Side-chain replacements in a minibinder against MntR

The target is the bacterial transcriptional regulator MntR.

Target sequence: MEDVWKQFEENNITHSAAHHILAVKDLRESRGYARVTDVAKYLNITTGSASTNLKNLKNKGLVIEDDNRFLALSTEGRSLAEAVLLRKQLFFQFLIDVLGVSPEQAEIDACKTEHLISGETAGKLQKFLSQFKQAA

Starting binder sequence: QTVEELIEEAKKYGRLAGEALRKSGKFSDAIRQMFDEYNLFFSMIEAIYNKYVGKGLSEESLDFFSALLRDVIKFRKAVLKGQ

In silico complex, binder last:
Amino acid sequence: MEDVWKQFEENNITHSAAHHILAVKDLRESRGYARVTDVAKYLNITTGSASTNLKNLKNKGLVIEDDNRFLALSTEGRSLAEAVLLRKQLFFQFLIDVLGVSPEQAEIDACKTEHLISGETAGKLQKFLSQFKQAA
Amino acid sequence: QTVEELIEEAKKYGRLAGEALRKSGKFSDAIRQMFDEYNLFFSMIEAIYNKYVGKGLSEESLDFFSALLRDVIKFRKAVLKGQ
């Protein structure tokens, strides 16, 4: 049981972790700071839930909190946020350019799948899209 | 292994993993939530594939669909090994 979950987590990010990391990133970029209550409001969840999830991310070294209780992403947290955003962008682009999905539906579908796509799958998609655009 | 064969394999492991989750109290809420997320993801993959398969998908698109389906199957097999 524990080995199965640990093995899967090493290859994938959970939905909650992805959304909390992206919330911290977005809040810092848009207003310059992020607190636990800001993340809770941004994600439309309770402050208790956000606090628990952000504590877990701090324990994993993905989120840091300064003396003023402002949250930031660590170097590893920023790399993970960039990887998740890249996976979303790649799948979004595939849906639009290759499959002809409407932009509105493609955004919804990409947002729902960003945490489920493995690094291997994202790599194959990136290579495909690079070759697809070159041929076009 | 074709995308259609992977879809059928995913369905098989979806039924088996679903039964394992129903019969056992061992699985955490996080695993149960991820199972539900992969069920929705699989439904989306299958729907998109079926919509476009008749229009001629490139080999690269088929390889990508196969990779997505293998991600689904890998999770479902992991649930069964944790049973």

All structures and binding effects here are computed estimates, and none has been tested by experiment.

1. Does the binder's Tyr38Met + Gly82Tyr variant hold the target more tightly? Result: Seemingly not; its predicted grip loosens, and the starting design remains the current lead. Tyr38 rests against target Phe8 and Leu116 and hydrogen-bonds to the Leu116 backbone, which methionine's side chain cannot do. Gly82 only grazes the target. The variant cannot be placed reliably, so its contacts are unknown.

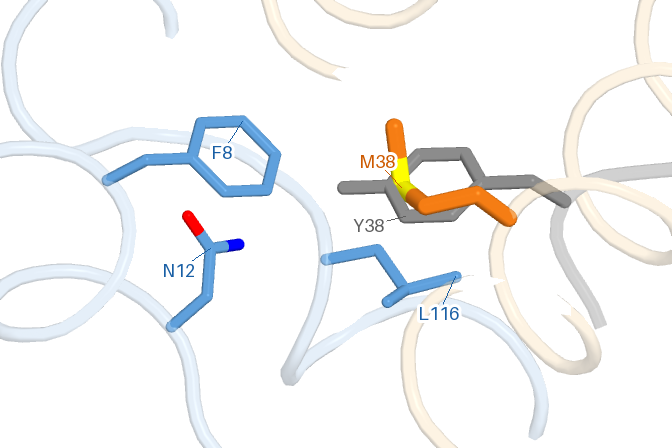
Tyr38Met near target Phe8, Asn12 and Leu116, with the old side chain gray, the new one orange and target residues blue. Only one of the repeated predictions is pictured each time, with dashes for its possible hydrogen bonds; the description keeps to bonds found in a majority of the models.

2. What is the net effect of Tyr38Ile + Asp63Tyr + Phe64Tyr? Result: A large predicted loss in binding. The modeled placement is uncertain, but removing Tyr38's hydrogen bond and Asp63's salt bridge to target Lys124 could both hurt. So could adding a hydroxyl where Phe64 meets the target's nonpolar Phe91, Phe94 and Leu125.

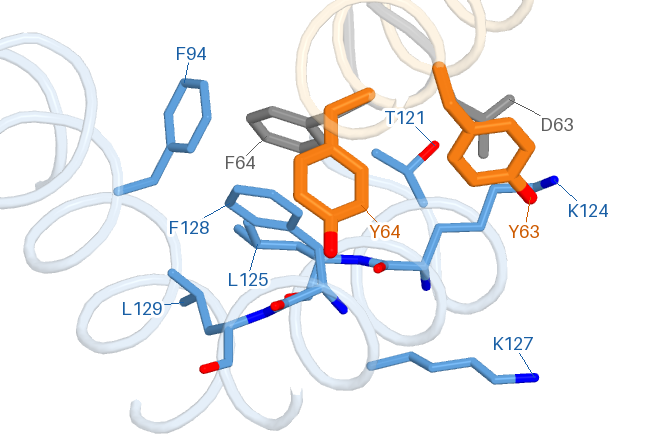
Asp63Tyr + Phe64Tyr, overlaid on the earlier pose, near target Phe94, Lys124, Leu125 and Phe128.

3. Does the design bind better with Tyr52Ile + Asp71Ser? Result: No, it is predicted to bind worse. Tyr52 hydrogen-bonds to the backbone of target Leu99, and Asp71 to target Ser118 and Thr121. Isoleucine has no hydroxyl and serine has less reach, though no dependable structure shows which matters.

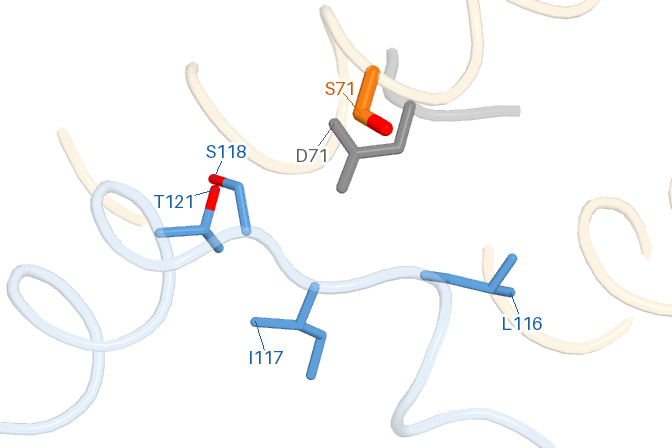
Asp71Ser near target Ser118 and Thr121.

4. Is there any binding benefit from Asp71Ser + Phe75Val? Result: None; the pair is a predicted liability. Asp71 is again removed, this time with the ring that meets target Phe8. Both shorter side chains may fall short of their partners, but the new contacts are unresolved.

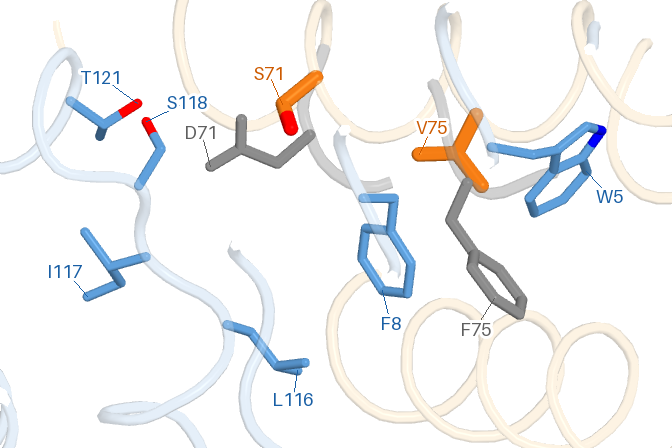
Asp71Ser + Phe75Val near target Trp5, Phe8, Ser118 and Thr121.

5. Does Glu37Lys + Tyr38Val + Glu60Ser tighten the hold? Result: Seemingly not; the modeled grip loosens. The replacements reverse the charge that faces target His115, remove Tyr38's ring and shorten the side chain against target Phe128. Without a trustworthy pose, their effects remain open.

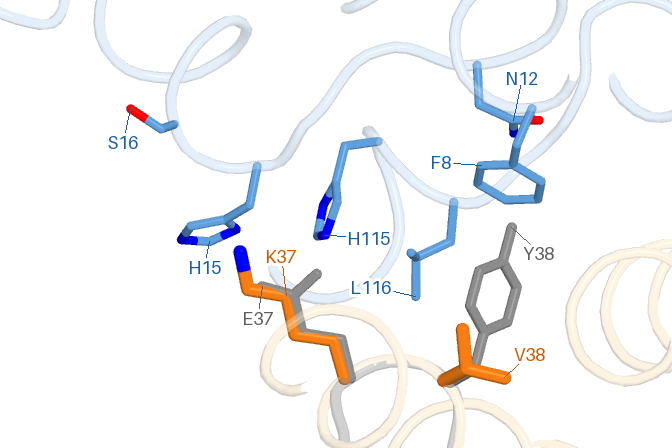
Glu37Lys + Tyr38Val, overlaid on the earlier pose, near target Phe8, His115 and Leu116.

6. What does Met34Trp + Phe41Asn + Phe64Trp do to binding overall? Result: A predicted net loss. Tryptophan may be too bulky where Met34 meets target Phe8 and Thr14, or in Phe64's hydrophobic site. Polar asparagine may poorly replace Phe41 against target Thr113 and Leu116. The model settles on no clear arrangement.

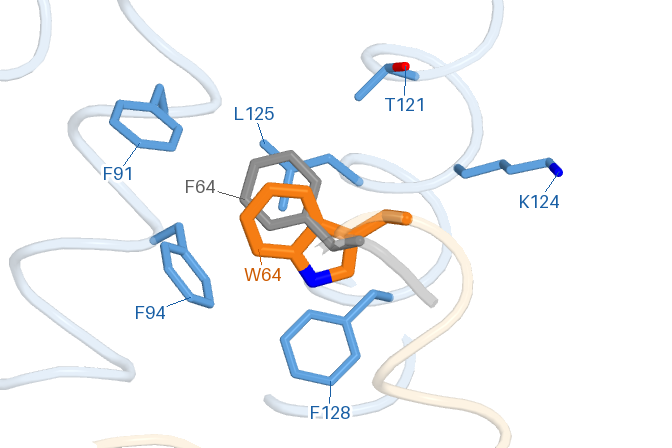
Phe64Trp near target Phe91, Phe94, Leu125 and Phe128.

7. Does the design bind better with Ala30Asp + Phe41Leu? Result: Yes, it is predicted to, and it becomes the current lead. Asp30 reaches target Thr14, where alanine had no stable contact. Leu41 keeps target Leu116 and trades Thr113 for Phe91, while binder Leu40 gains target Lys112. A smaller hydrophobic side chain may seat the helix better, although either replacement could be responsible.

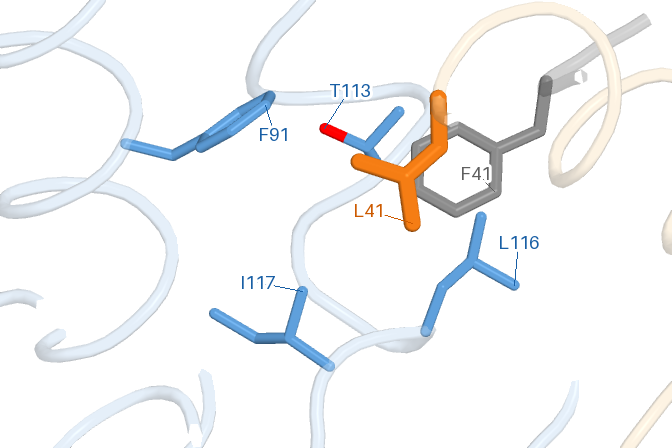
Phe41Leu near target Phe91, Thr113, Leu116 and Ile117.

8. Is there any benefit from Ile31Thr + Asp71Glu? Result: No predicted benefit or harm, so neither is kept. Thr31 still touches target Trp5. Glu71 preserves the hydrogen bonds to target Ser118 and Thr121, suggesting that this site accepts a carboxylate of either length.

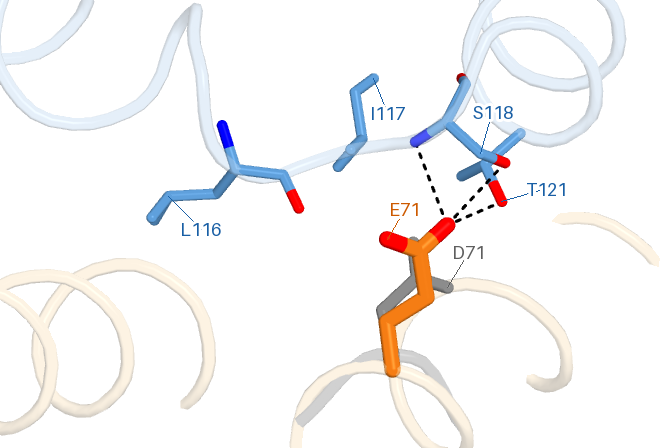
Asp71Glu near target Ile117, Ser118 and Thr121.

9. Does the Gln33His + Ala78Phe variant hold on more tightly? Result: Seemingly not; its predicted grip stays similar, and the lead stands. Phe78 extends alanine's contact with target Trp5 to Val4 and Phe8, while His33 loses a faint contact with target His15. The contacts do not explain why the added packing brings no gain.

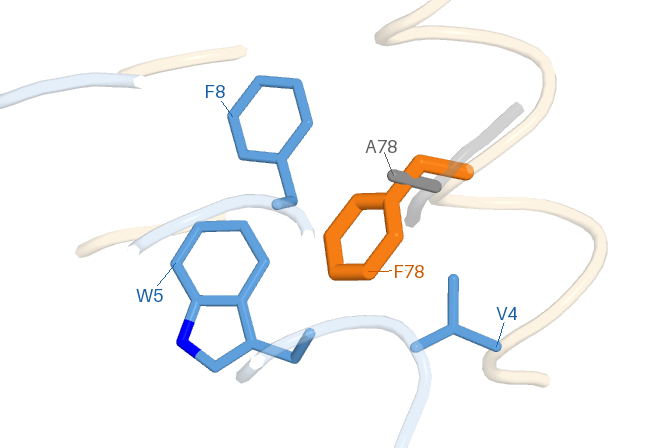
Ala78Phe near target Val4, Trp5 and Phe8.

10. What is the net effect of giving the current lead Leu41Phe + Glu60Asp? Result: A computed loss in binding. Phe41 adds target Ile117, and Asp60 hydrogen-bonds to target Gln131 instead of resting against it. However, binder Leu40 loses target Lys112, and binder Tyr52 loses its bond to the backbone of target Val98. The larger ring may shift the helix, but Asp60 could also contribute.

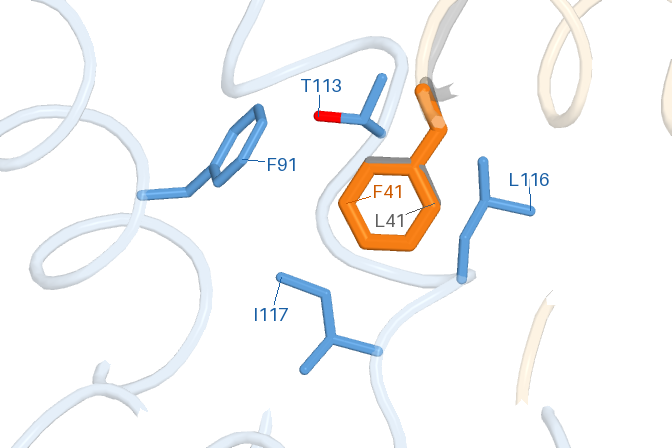
Leu41Phe near target Phe91, Leu116 and Ile117.

11. Is binding better with Leu41Ile + Phe64Thr? Result: No, it is predicted to be far worse. In the lead, Phe64 lies among target Phe94, Thr121, Lys124, Leu125 and Phe128, a space that small, polar threonine probably cannot fill. Isoleucine's branching may also fit poorly at position 41. No reliable pose supports either explanation.

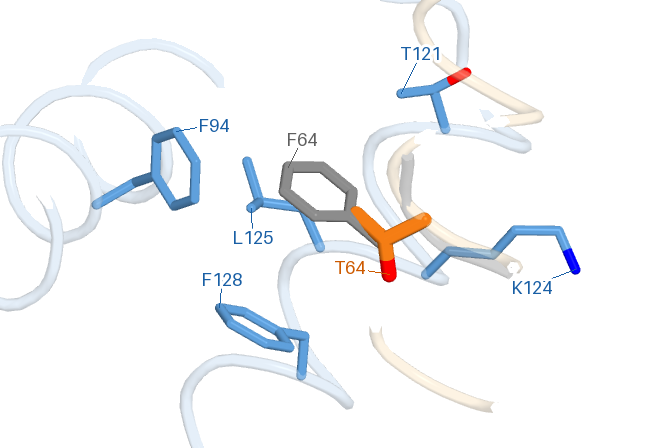
Phe64Thr near target Phe94, Thr121, Lys124, Leu125 and Phe128.

12. Is there any benefit from Leu68Ala + Lys74Phe + Lys81Ala? Result: Yes, a large predicted benefit, making this the current lead. Lys74 only brushed target Phe8, whereas Phe74 lies against Val4, Gln7 and Phe8, plausibly covering a largely nonpolar patch. Ala81 meets target Met1, and Ala68 nearly gives up target Thr121. Binder Gln33 and Glu37 also engage target His15. The credit belongs to the set.

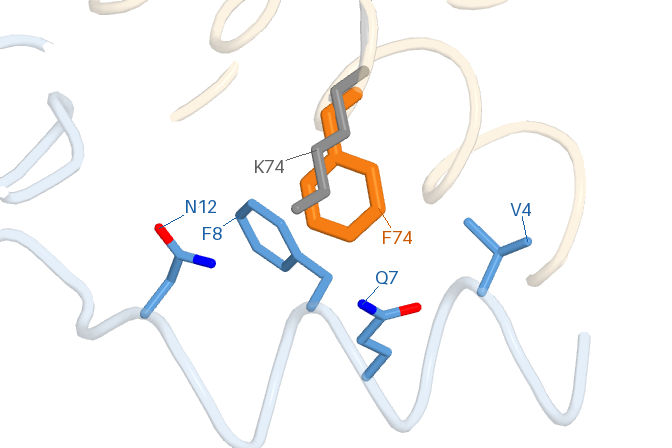
Lys74Phe near target Val4, Gln7 and Phe8.

13. Does Glu37Val + Gly82Leu give a tighter hold? Result: Seemingly not; the predicted grip loosens sharply. Val37 still touches the target but cannot form glutamate's hydrogen bonds to its His15 and His115. Nearby binder residues lose target Thr14 and His15, and Leu82's new contact with target Trp5 apparently fails to compensate.

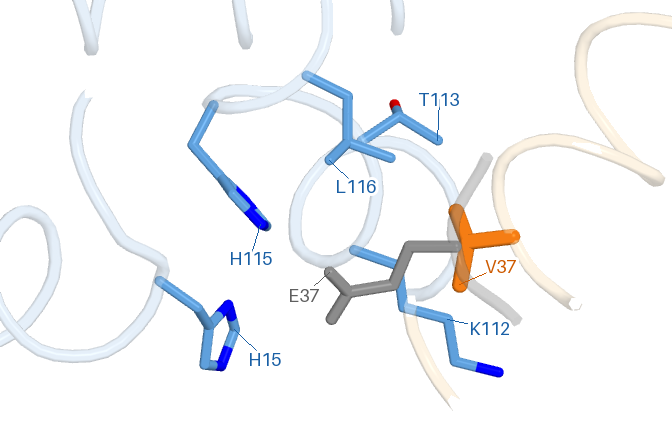
Glu37Val near target His15, Lys112, His115 and Leu116.

14. What is the net effect of Gln33Leu + Asp71Ile + Ala81Asp? Result: A large predicted loss in binding. Ile71 touches target Ile117 and Thr121 but forfeits the hydrogen bonds to Ser118 and Thr121, and binder Ala67's backbone bond goes too. That is a likely cause, though Asp81 also puts a negative charge against target Glu2. Leu33 retains target His15.

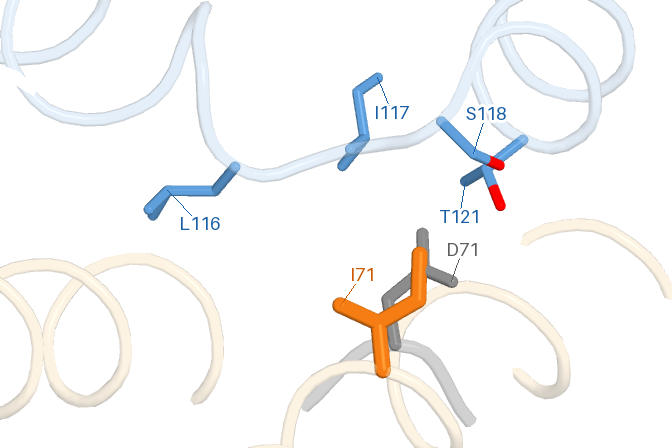
Asp71Ile near target Ile117, Ser118 and Thr121.

15. Does the design bind better with Ile48Ala + Phe74Tyr? Result: Yes, it is predicted to, and it becomes the current lead. Both positions lose contacts: Ala48 keeps only target Phe94, and Tyr74 only target Phe8. Yet binder Lys51 and Tyr52 gain hydrogen bonds to the backbone of target Val98, and binder Met44 regains target Phe91. Trimming position 48 may let its neighbors approach, though that replacement is not tested alone.

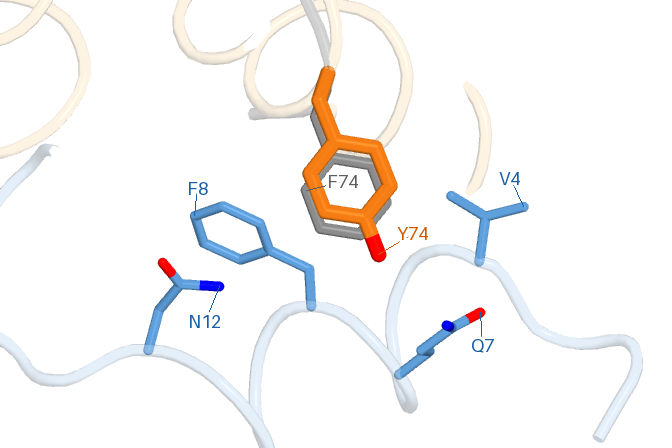
Phe74Tyr near target Val4, Gln7, Phe8 and Asn12.

16. Is there any benefit from Glu37Asp + Leu41Tyr? Result: None; the pair is a severe predicted liability. Asp37 keeps the charge but loses the hydrogen bond to target His115, perhaps through shorter reach. Tyr41 retains target Phe91 but may crowd the site, and both positions lose target Leu116.

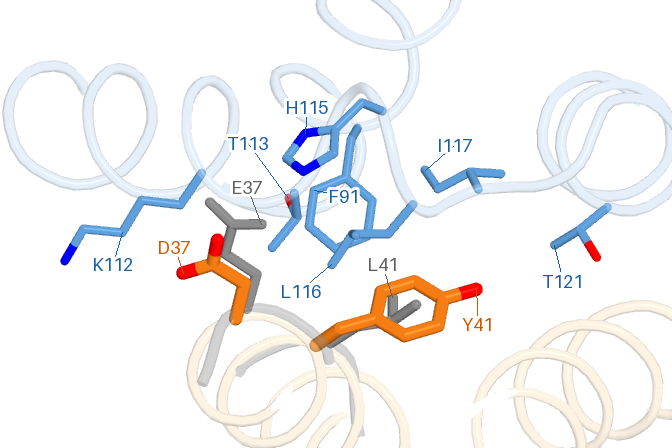
Glu37Asp + Leu41Tyr near target Phe91, Lys112, His115 and Leu116.

Design 15 is the best overall, with a confidently modeled interface and far better predicted binding than the start. It carries Ala30Asp + Phe41Leu + Ile48Ala + Leu68Ala + Lys74Tyr + Lys81Ala.

Final binder sequence: QTVEELIEEAKKYGRLAGEALRKSGKFSDDIRQMFDEYNLLFSMIEAAYNKYVGKGLSEESLDFFSAALRDVIYFRKAVLAGQ

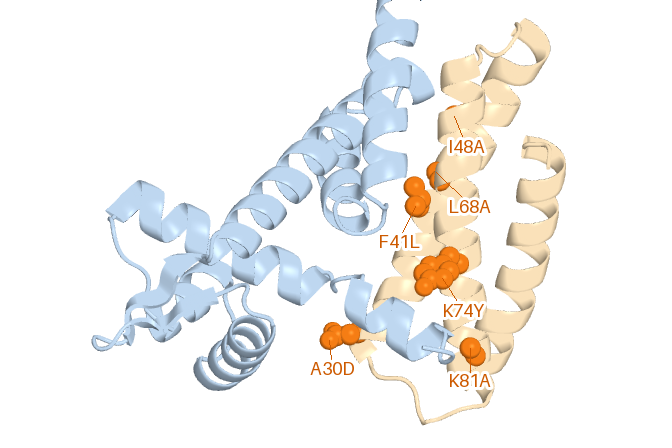
The final complex, with the target pale blue, the binder pale orange and side chains that differ from the start as orange spheres.

What does MntR want from a binder? The predictions favor a hydrophobic center on the binder's second and third helices: Leu41 against target Phe91 and Leu116, Met44 beside it, and Phe64 among target Phe94, Leu125 and Phe128. Around it they favor polar anchors: binder Glu37 for target His115, Tyr38 and Tyr52 for the target backbone, and a carboxylate at 71 for target Ser118 and Thr121. The best design also has an aromatic ring at 74 against target Phe8 and a small side chain at 48.

Because replacements always come in groups, the cautions are inferences. The predictions disfavor shortening or reversing the acid at binder position 37, removing the acid at 71 or the tyrosine at 38, and changing the size or shape of Leu41 or Phe64. Extra contact alone, as with Phe78, does not ensure better predicted binding.